The starting design is a 75-residue minibinder that lays two helices against its target, a phage tail tube protein from Xanthobacter. Nothing here has been assayed: the structures and all effects on binding are a model's predictions.

Target sequence, possibly a single domain: MTQGISASGRKMLVKLGDGASPEVFAAPCAMTSRGLNRTKEVNASTSPDCDDLDAVPWTEQEVLSRSWAVSGSGKILKAHVAIWDDFFDLDTAKNLQVDITFSDATVRRYSGAAHLTEFNITGEDGDKVTYDVTLTGDGPLTAATV

Starting design: SDEEEAIEREFRRRFEFLFEMFEAFLDRFREFLEAAEGSEDEEEVRLELFIFRRELRELIENFELVRRAYREARQ

In silico complex, binder last:
Amino acid sequence: MTQGISASGRKMLVKLGDGASPEVFAAPCAMTSRGLNRTKEVNASTSPDCDDLDAVPWTEQEVLSRSWAVSGSGKILKAHVAIWDDFFDLDTAKNLQVDITFSDATVRRYSGAAHLTEFNITGEDGDKVTYDVTLTGDGPLTAATV
Amino acid sequence: SDEEEAIEREFRRRFEFLFEMFEAFLDRFREFLEAAEGSEDEEEVRLELFIFRRELRELIENFELVRRAYREARQ
Repeated sequence: MTQGISASGRKMLVKLGDGASPEVFAAPCAMTSRGLNRTKEVNASTSPDCDDLDAVPWTEQEVLSRSWAVSGSGKILKAHVAIWDDFFDLDTAKNLQVDITFSDATVRRYSGAAHLTEFNITGEDGDKVTYDVTLTGDGPLTAATV
Repeated sequence: SDEEEAIEREFRRRFEFLFEMFEAFLDRFREFLEAAEGSEDEEEVRLELFIFRRELRELIENFELVRRAYREARQ
């Protein structure tokens, strides 16, 4: 018998592509918190039962859209500020890969393009400077085991 | 020439991207080594080491891929 297979939060790795051909992907440093959010918007409707006008109708759902976003935060490092600054100044999306490594060493890779829509830098007395980013998906997010 | 200069600027940016990401990798690996010294969870440490080893291999492959692309662009 095998135990259930899980992943810890530290086993999520967000990689940025460099936009060239052939493209390379690598992780920015110092992310200590990471999240992938996927959302599906639905529209509820009901139809009268033409055979029984006294019947309470059941709800039906129509999928309107799918969207996704990645959030990340960590300590700011000199080597990586320019990467985030340059990305924020782009009008075009960059390709991303989000790798989740499970305890059996398999990797689930989510791939898609995103804009950097927030880049915040925060300082508190007595602590190192931190940053957070929001990457907003532009188009589909696809998944595969690699 | 202007075309040659454009190629040099492009690949300078690509190599700089990879060097910055390699520096990031080294910082994370250094922190992992410090944390692993005190850890009693050997299975977790082995999994993290496997992930770092895989990431290092990918970084090396990225450098080689960009180097090949640079050579081809200069032909």

On binder helix 1, R14 forms a salt bridge with target D18, F17 rests on target D18, V24 and A26, and M21 covers target A26 to P28. Binder E20 meets a target helix at H80 and I83. On binder helix 2, E44, E48 and E58 pair with the target's basic K11, R10, K15 and R109. Between those salt bridges, binder L47 and I51 lie against target K11 and the stretch from T101 to A105.

The first candidate, E44D/F50H, is predicted to be a stronger binder. Both positions are on helix 2. The shorter D44 keeps the salt bridge with target K11, while H50 only grazes target A105, on which the phenylalanine rested. Binder R54 also moves away from target V107 and the like-charged R109. Reduced repulsion may help, but the effects of the two replacements cannot be separated. Both are carried forward.

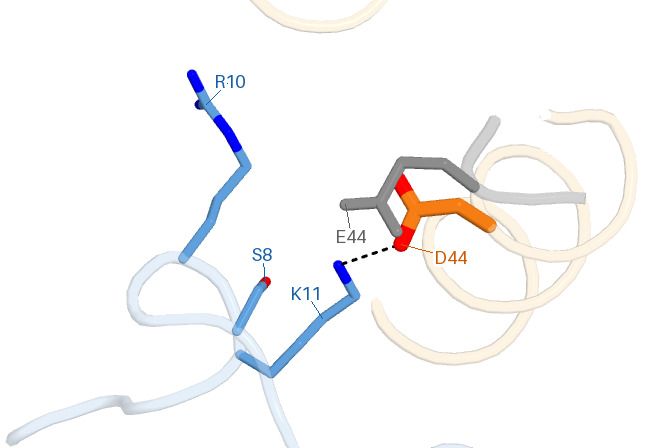
E44D beside target S8, R10 and K11, with the old side chain in gray, the new one in orange and target residues in blue. In every panel, a dashed line is a polar contact in that particular model; the text counts only contacts that most of the models share.

E20V, on helix 1, is predicted to be helpful. Valine lies against target A79 and I83 as glutamate did, though the backbone hydrogen bond to target H80 is absent in this structure. Binder L18 also gains contact with target V24. A small hydrocarbon probably suits the nonpolar A79 and I83 better than a carboxylate, which is costly to remove from water. V20 joins the best design so far.

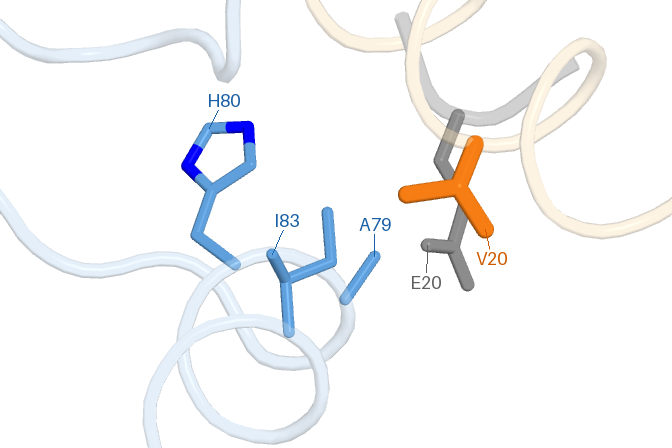
E20V with target A79, H80 and I83.

E31D/E43D is predicted to be harmless, but no improvement. It shortens one acidic side chain on each helix, and neither has a lasting contact with the target before or after. Keeping the same charge away from the interface would be expected to change little. The replacements are not kept.

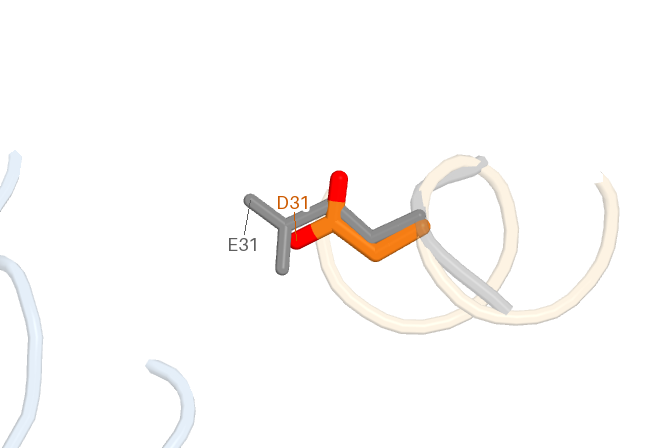
E31D, with no target residue near enough to be drawn.

With R14Y/F25L, both on helix 1, the design is much less likely to bind, by the model. Arginine held a target loop through a salt bridge with D18, contact with A20 and a hydrogen bond to the P22 backbone. Tyrosine retains only the A20 contact, and binder E58 also loses its salt bridge with target R109. Binder position 25 stays off the target, so the missing arginine is the likelier cause, although F25L could affect the binder's own fold. The candidate is dropped.

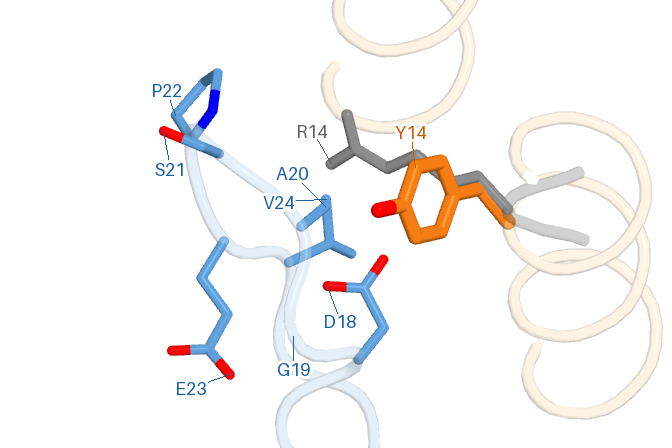
R14Y along the target stretch from D18 to V24.

E16R/A69L is expected to give a stronger binder. Near the end of helix 2, leucine settles against target P22, which alanine hardly reached. Position 16 on helix 1 makes no stable contact in either form, but nearby, binder R13 gains a hydrogen bond to the target D18 backbone and binder F17 gains target G17. Binder V66 loosens from target V24. Covering the proline ring and adding positive charge near an acidic loop are both plausible benefits, and the pair is carried forward together.

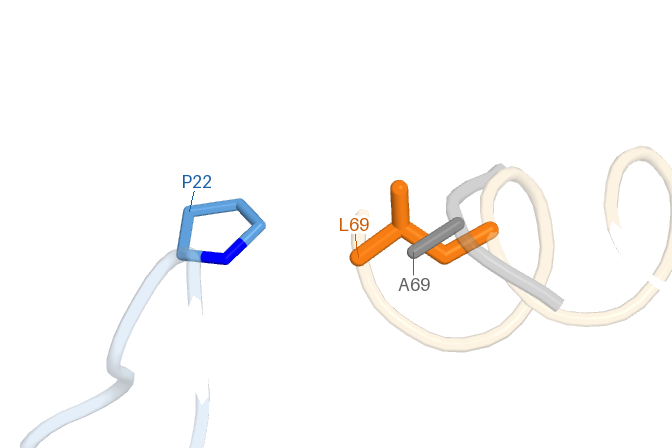
A69L next to target P22.

The model predicts M21F/I51A to be very harmful. On helix 1, phenylalanine meets the same target residues as methionine: A26, A27, P28 and I83. On helix 2, alanine gives up target T101 and scarcely reaches target K11, and binder R54 loses its hydrogen bond to T101. The cost could come from the gap left by isoleucine, from a rigid ring replacing a flexible chain, or from both. Neither replacement is retained.

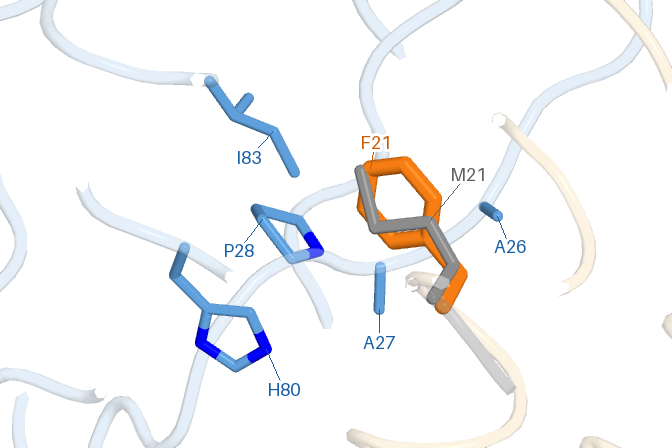
M21F among target A26, A27, P28, H80 and I83.

M21P/N62R is expected to be a far weaker binder. The model cannot place it on the target reliably, so only the old contacts can be read. Binder M21 sat between target A26 to P28 and I83, while binder N62, on helix 2, touched target V24 and hydrogen-bonded to the target F25 backbone. Proline lacks the amide hydrogen a helix needs and may distort helix 1, and arginine may be too long to stand in for asparagine. The best design so far stands.

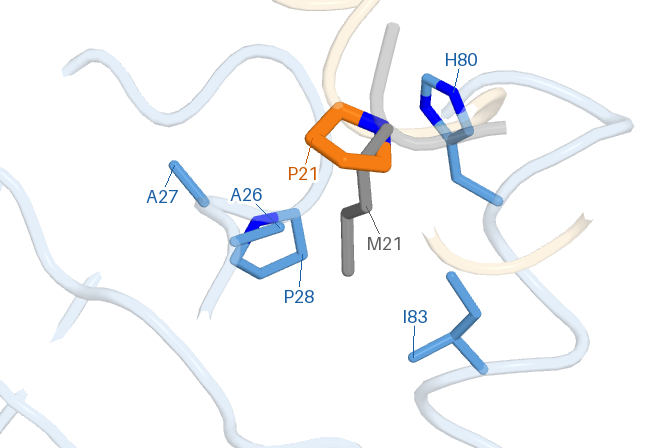
M21P with target A26 to P28, H80 and I83.

A24S/I51M leaves the design about as likely to bind, by the model. On helix 1, serine trades alanine's packing against target P28 for a hydrogen bond to that residue's backbone. On helix 2, methionine still covers target K11 and T101. Binder R54 loses its bond to target T101 but gains contact with target V107. These look like even exchanges, and they are not adopted.

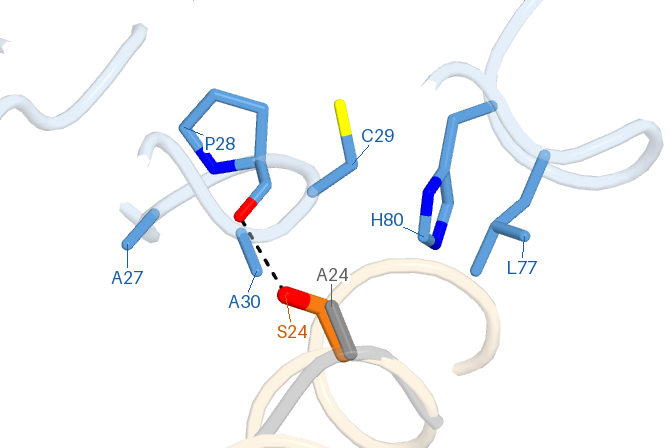
A24S near target A27 to A30, L77 and H80.

V20M/E58K is predicted to be harmful. Methionine preserves valine's contacts with target A79, H80 and I83. The charge reversal on helix 2, however, removes the salt bridges with target K15 and R109, and lysine finds no lasting partner. Binder E55 picks up K15, apparently without making up the loss. The contacts point to E58K, though it is not tested alone, and the candidate is set aside.

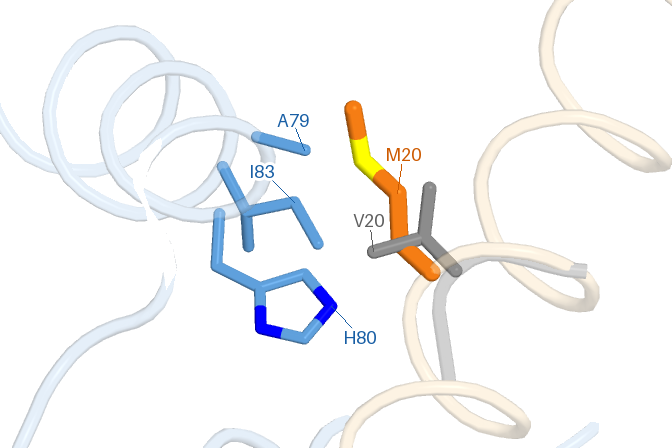
V20M facing target A79, H80 and I83.

For F17K/R28W, both on helix 1, the prediction is a much weaker binder. The phenylalanine ring lay across target G17, D18 and V24, whereas lysine only brushes D18 and forms no salt bridge with it. Binder position 28 switches from target A30 to L13, and binder R13, L18 and M21 all lose contacts. This suggests that the ring helps seat the helix, although the bulky tryptophan may share the blame. Both are discarded.

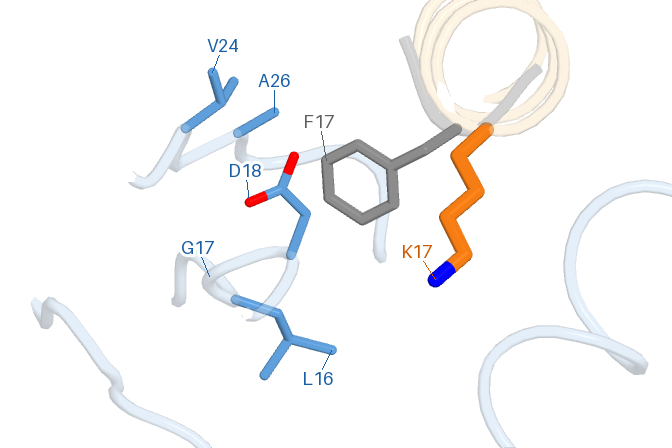
F17K with target L16, G17, D18, V24 and A26.

A24Q/E55A is much less likely to bind, according to the model. Glutamine keeps alanine's contact with target P28 and adds hydrogen bonds to target H80 and the C29 backbone. On helix 2, E55A removes only glancing contacts with target L13 and A27. These local changes do not explain the outcome. One possibility is that glutamine crowds helix 1 out of position, since binder F17, L18 and R28 lose target G17, V24 and A30, respectively, and R28 nears the like-charged target R34. The pair is not kept.

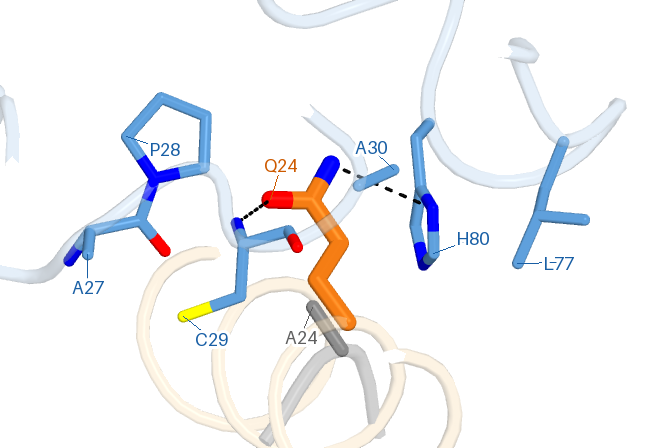
A24Q beside target P28, C29, A30 and H80.

On its own, I51V is predicted to be harmless. Valine is one carbon smaller than isoleucine but still reaches target K11 and T101, while binder F17 and R54 gain contacts with target A26 and V107, respectively. Taken with the earlier methionine, this suggests that the site accepts various nonpolar side chains that span K11 and T101. With no clear gain, I51 stays.

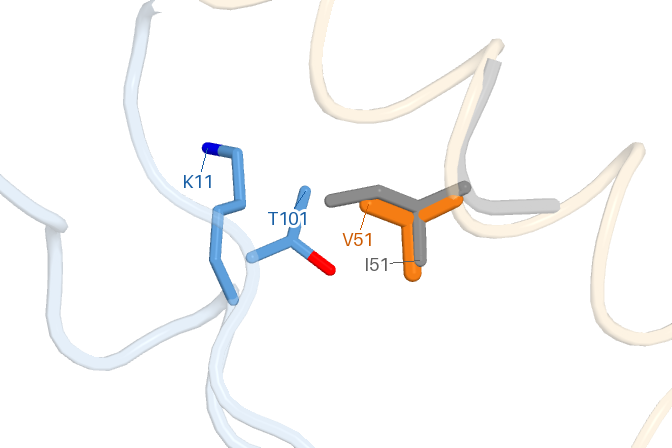
I51V against target K11 and T101.

V20I/V66A is expected to be a weaker binder. Isoleucine keeps target I83 but loses A79 and H80, and alanine on helix 2 gives up a faint contact with target V24. Further along helix 1, binder R14 exchanges its hold on target D18, A20 and P22 for a hydrogen bond to the target S21 backbone. The binder seems to shift along that loop, and either replacement could be responsible. The best design so far is unchanged.

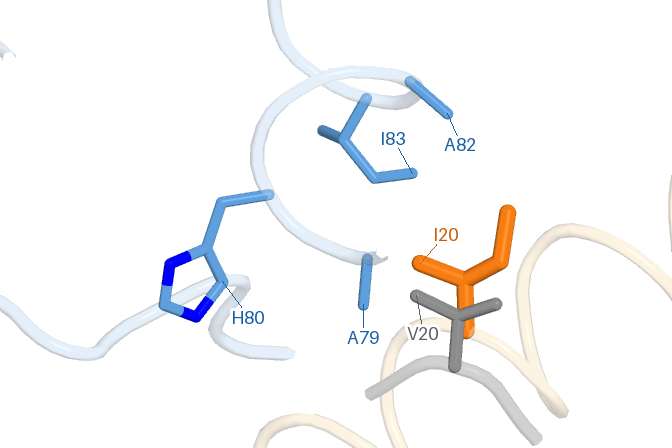
V20I with target A79, H80, A82 and I83.

F17H/M21Y, at neighboring turns of helix 1, is predicted to be strongly harmful. Histidine leaves target G17, D18 and V24 and touches target I83 instead, and binder L18 also loses V24. Tyrosine keeps the same partners as methionine. As with lysine, a more polar residue at binder position 17 fails to cover the phenylalanine's site, which probably contributes; the larger ring at binder position 21 may add strain. Neither is carried forward.

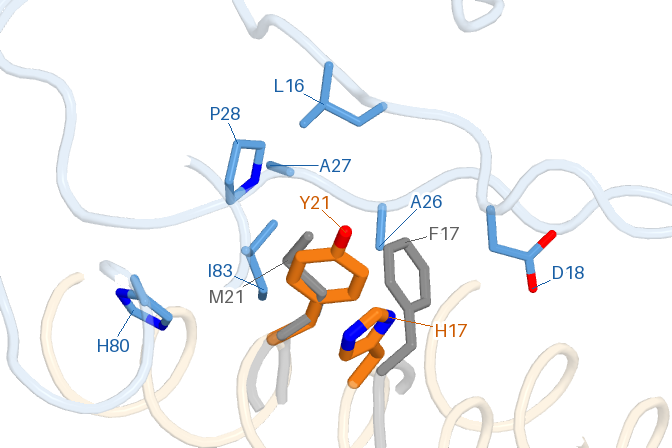
M21Y and F17H with target L16, D18, A26 to P28, H80 and I83.

The model makes M21F/R54L a much weaker binder. Phenylalanine again retains methionine's contacts, while leucine on helix 2 loses arginine's hydrogen bond to target T101 and gains nothing. That bond also vanished in A24S/I51M at no apparent cost, which casts suspicion on the ring. Every candidate with an aromatic residue at binder position 21 fares badly, but each has a second replacement, so poor fit there remains an inference. This one is dropped too.

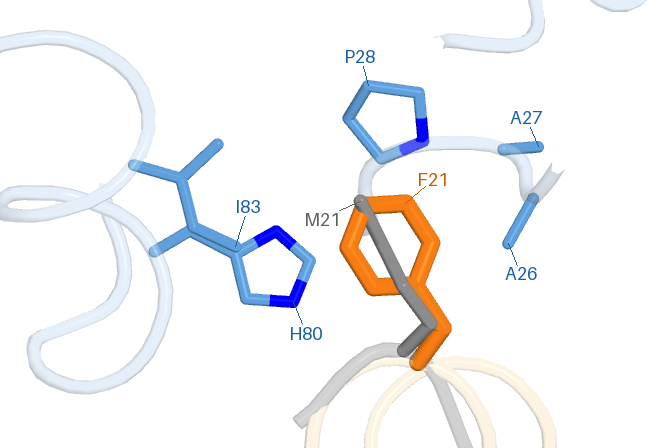
M21F shown with target A26, A27, P28, H80 and I83.

F17I/E55S is far less likely to bind, by the model. No dependable arrangement of the complex emerges, so there are no new contacts to compare. Binder F17 covered target G17, D18 and V24, whereas binder E55 only skimmed target L13 and A27. Isoleucine is nonpolar but branched, and may be unable to copy a flat ring. Still, both candidates that replace E55 do poorly, so a role for that acid cannot be excluded. The pair is not adopted.

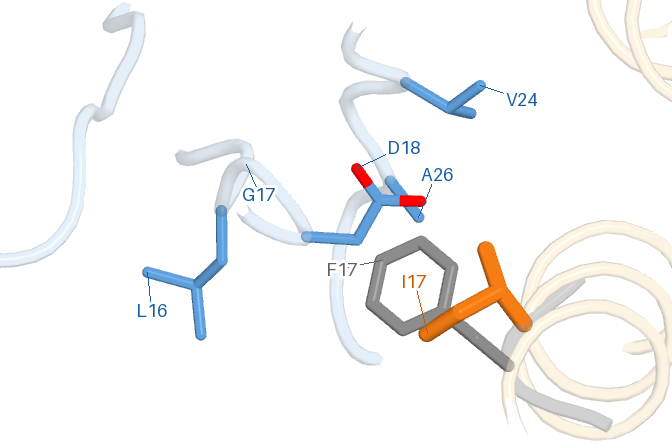
F17I beside target L16, G17, D18, V24 and A26.

The best design overall carries E16R/E20V/E44D/F50H/A69L. It is expected to be a much stronger binder than the starting design, and its interface is modelled with confidence.

Final design: SDEEEAIEREFRRRFRFLFVMFEAFLDRFREFLEAAEGSEDEEDVRLELHIFRRELRELIENFELVRRLYREARQ

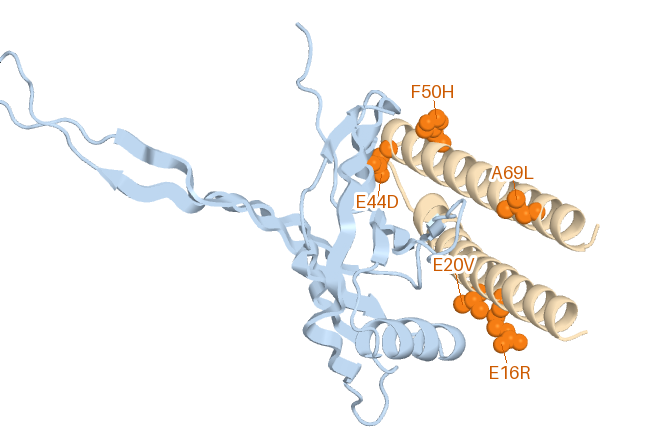
The whole final complex, with the target in pale blue, the binder in pale orange and the side chains that differ from the start as orange spheres.

On binder helix 1, the predictions favor a closely fitted nonpolar face next to a positive charge. That means arginine at 14 for target D18 and its loop, phenylalanine at 17 over target G17, D18 and V24, and flexible methionine at 21 between target A26 to P28 and I83. Position 24 appears to suit a small residue such as alanine or serine. Valine at 20, against target A79 and I83, is the only gain traced to a single replacement.

On binder helix 2, they favor acids at 44, 48 and 58 for target R10, K11, K15 and R109, leucine at 47 and a medium-sized nonpolar residue at 51 over target K11, asparagine at 62 for the target F25 backbone, and leucine at 69 on target P22.

The binder changes to avoid, all inferred from paired replacements, are removing the arginine at 14 or the phenylalanine at 17, putting proline or an aromatic ring at 21, enlarging 24 to glutamine, trimming 51 to alanine and reversing the charge at 58.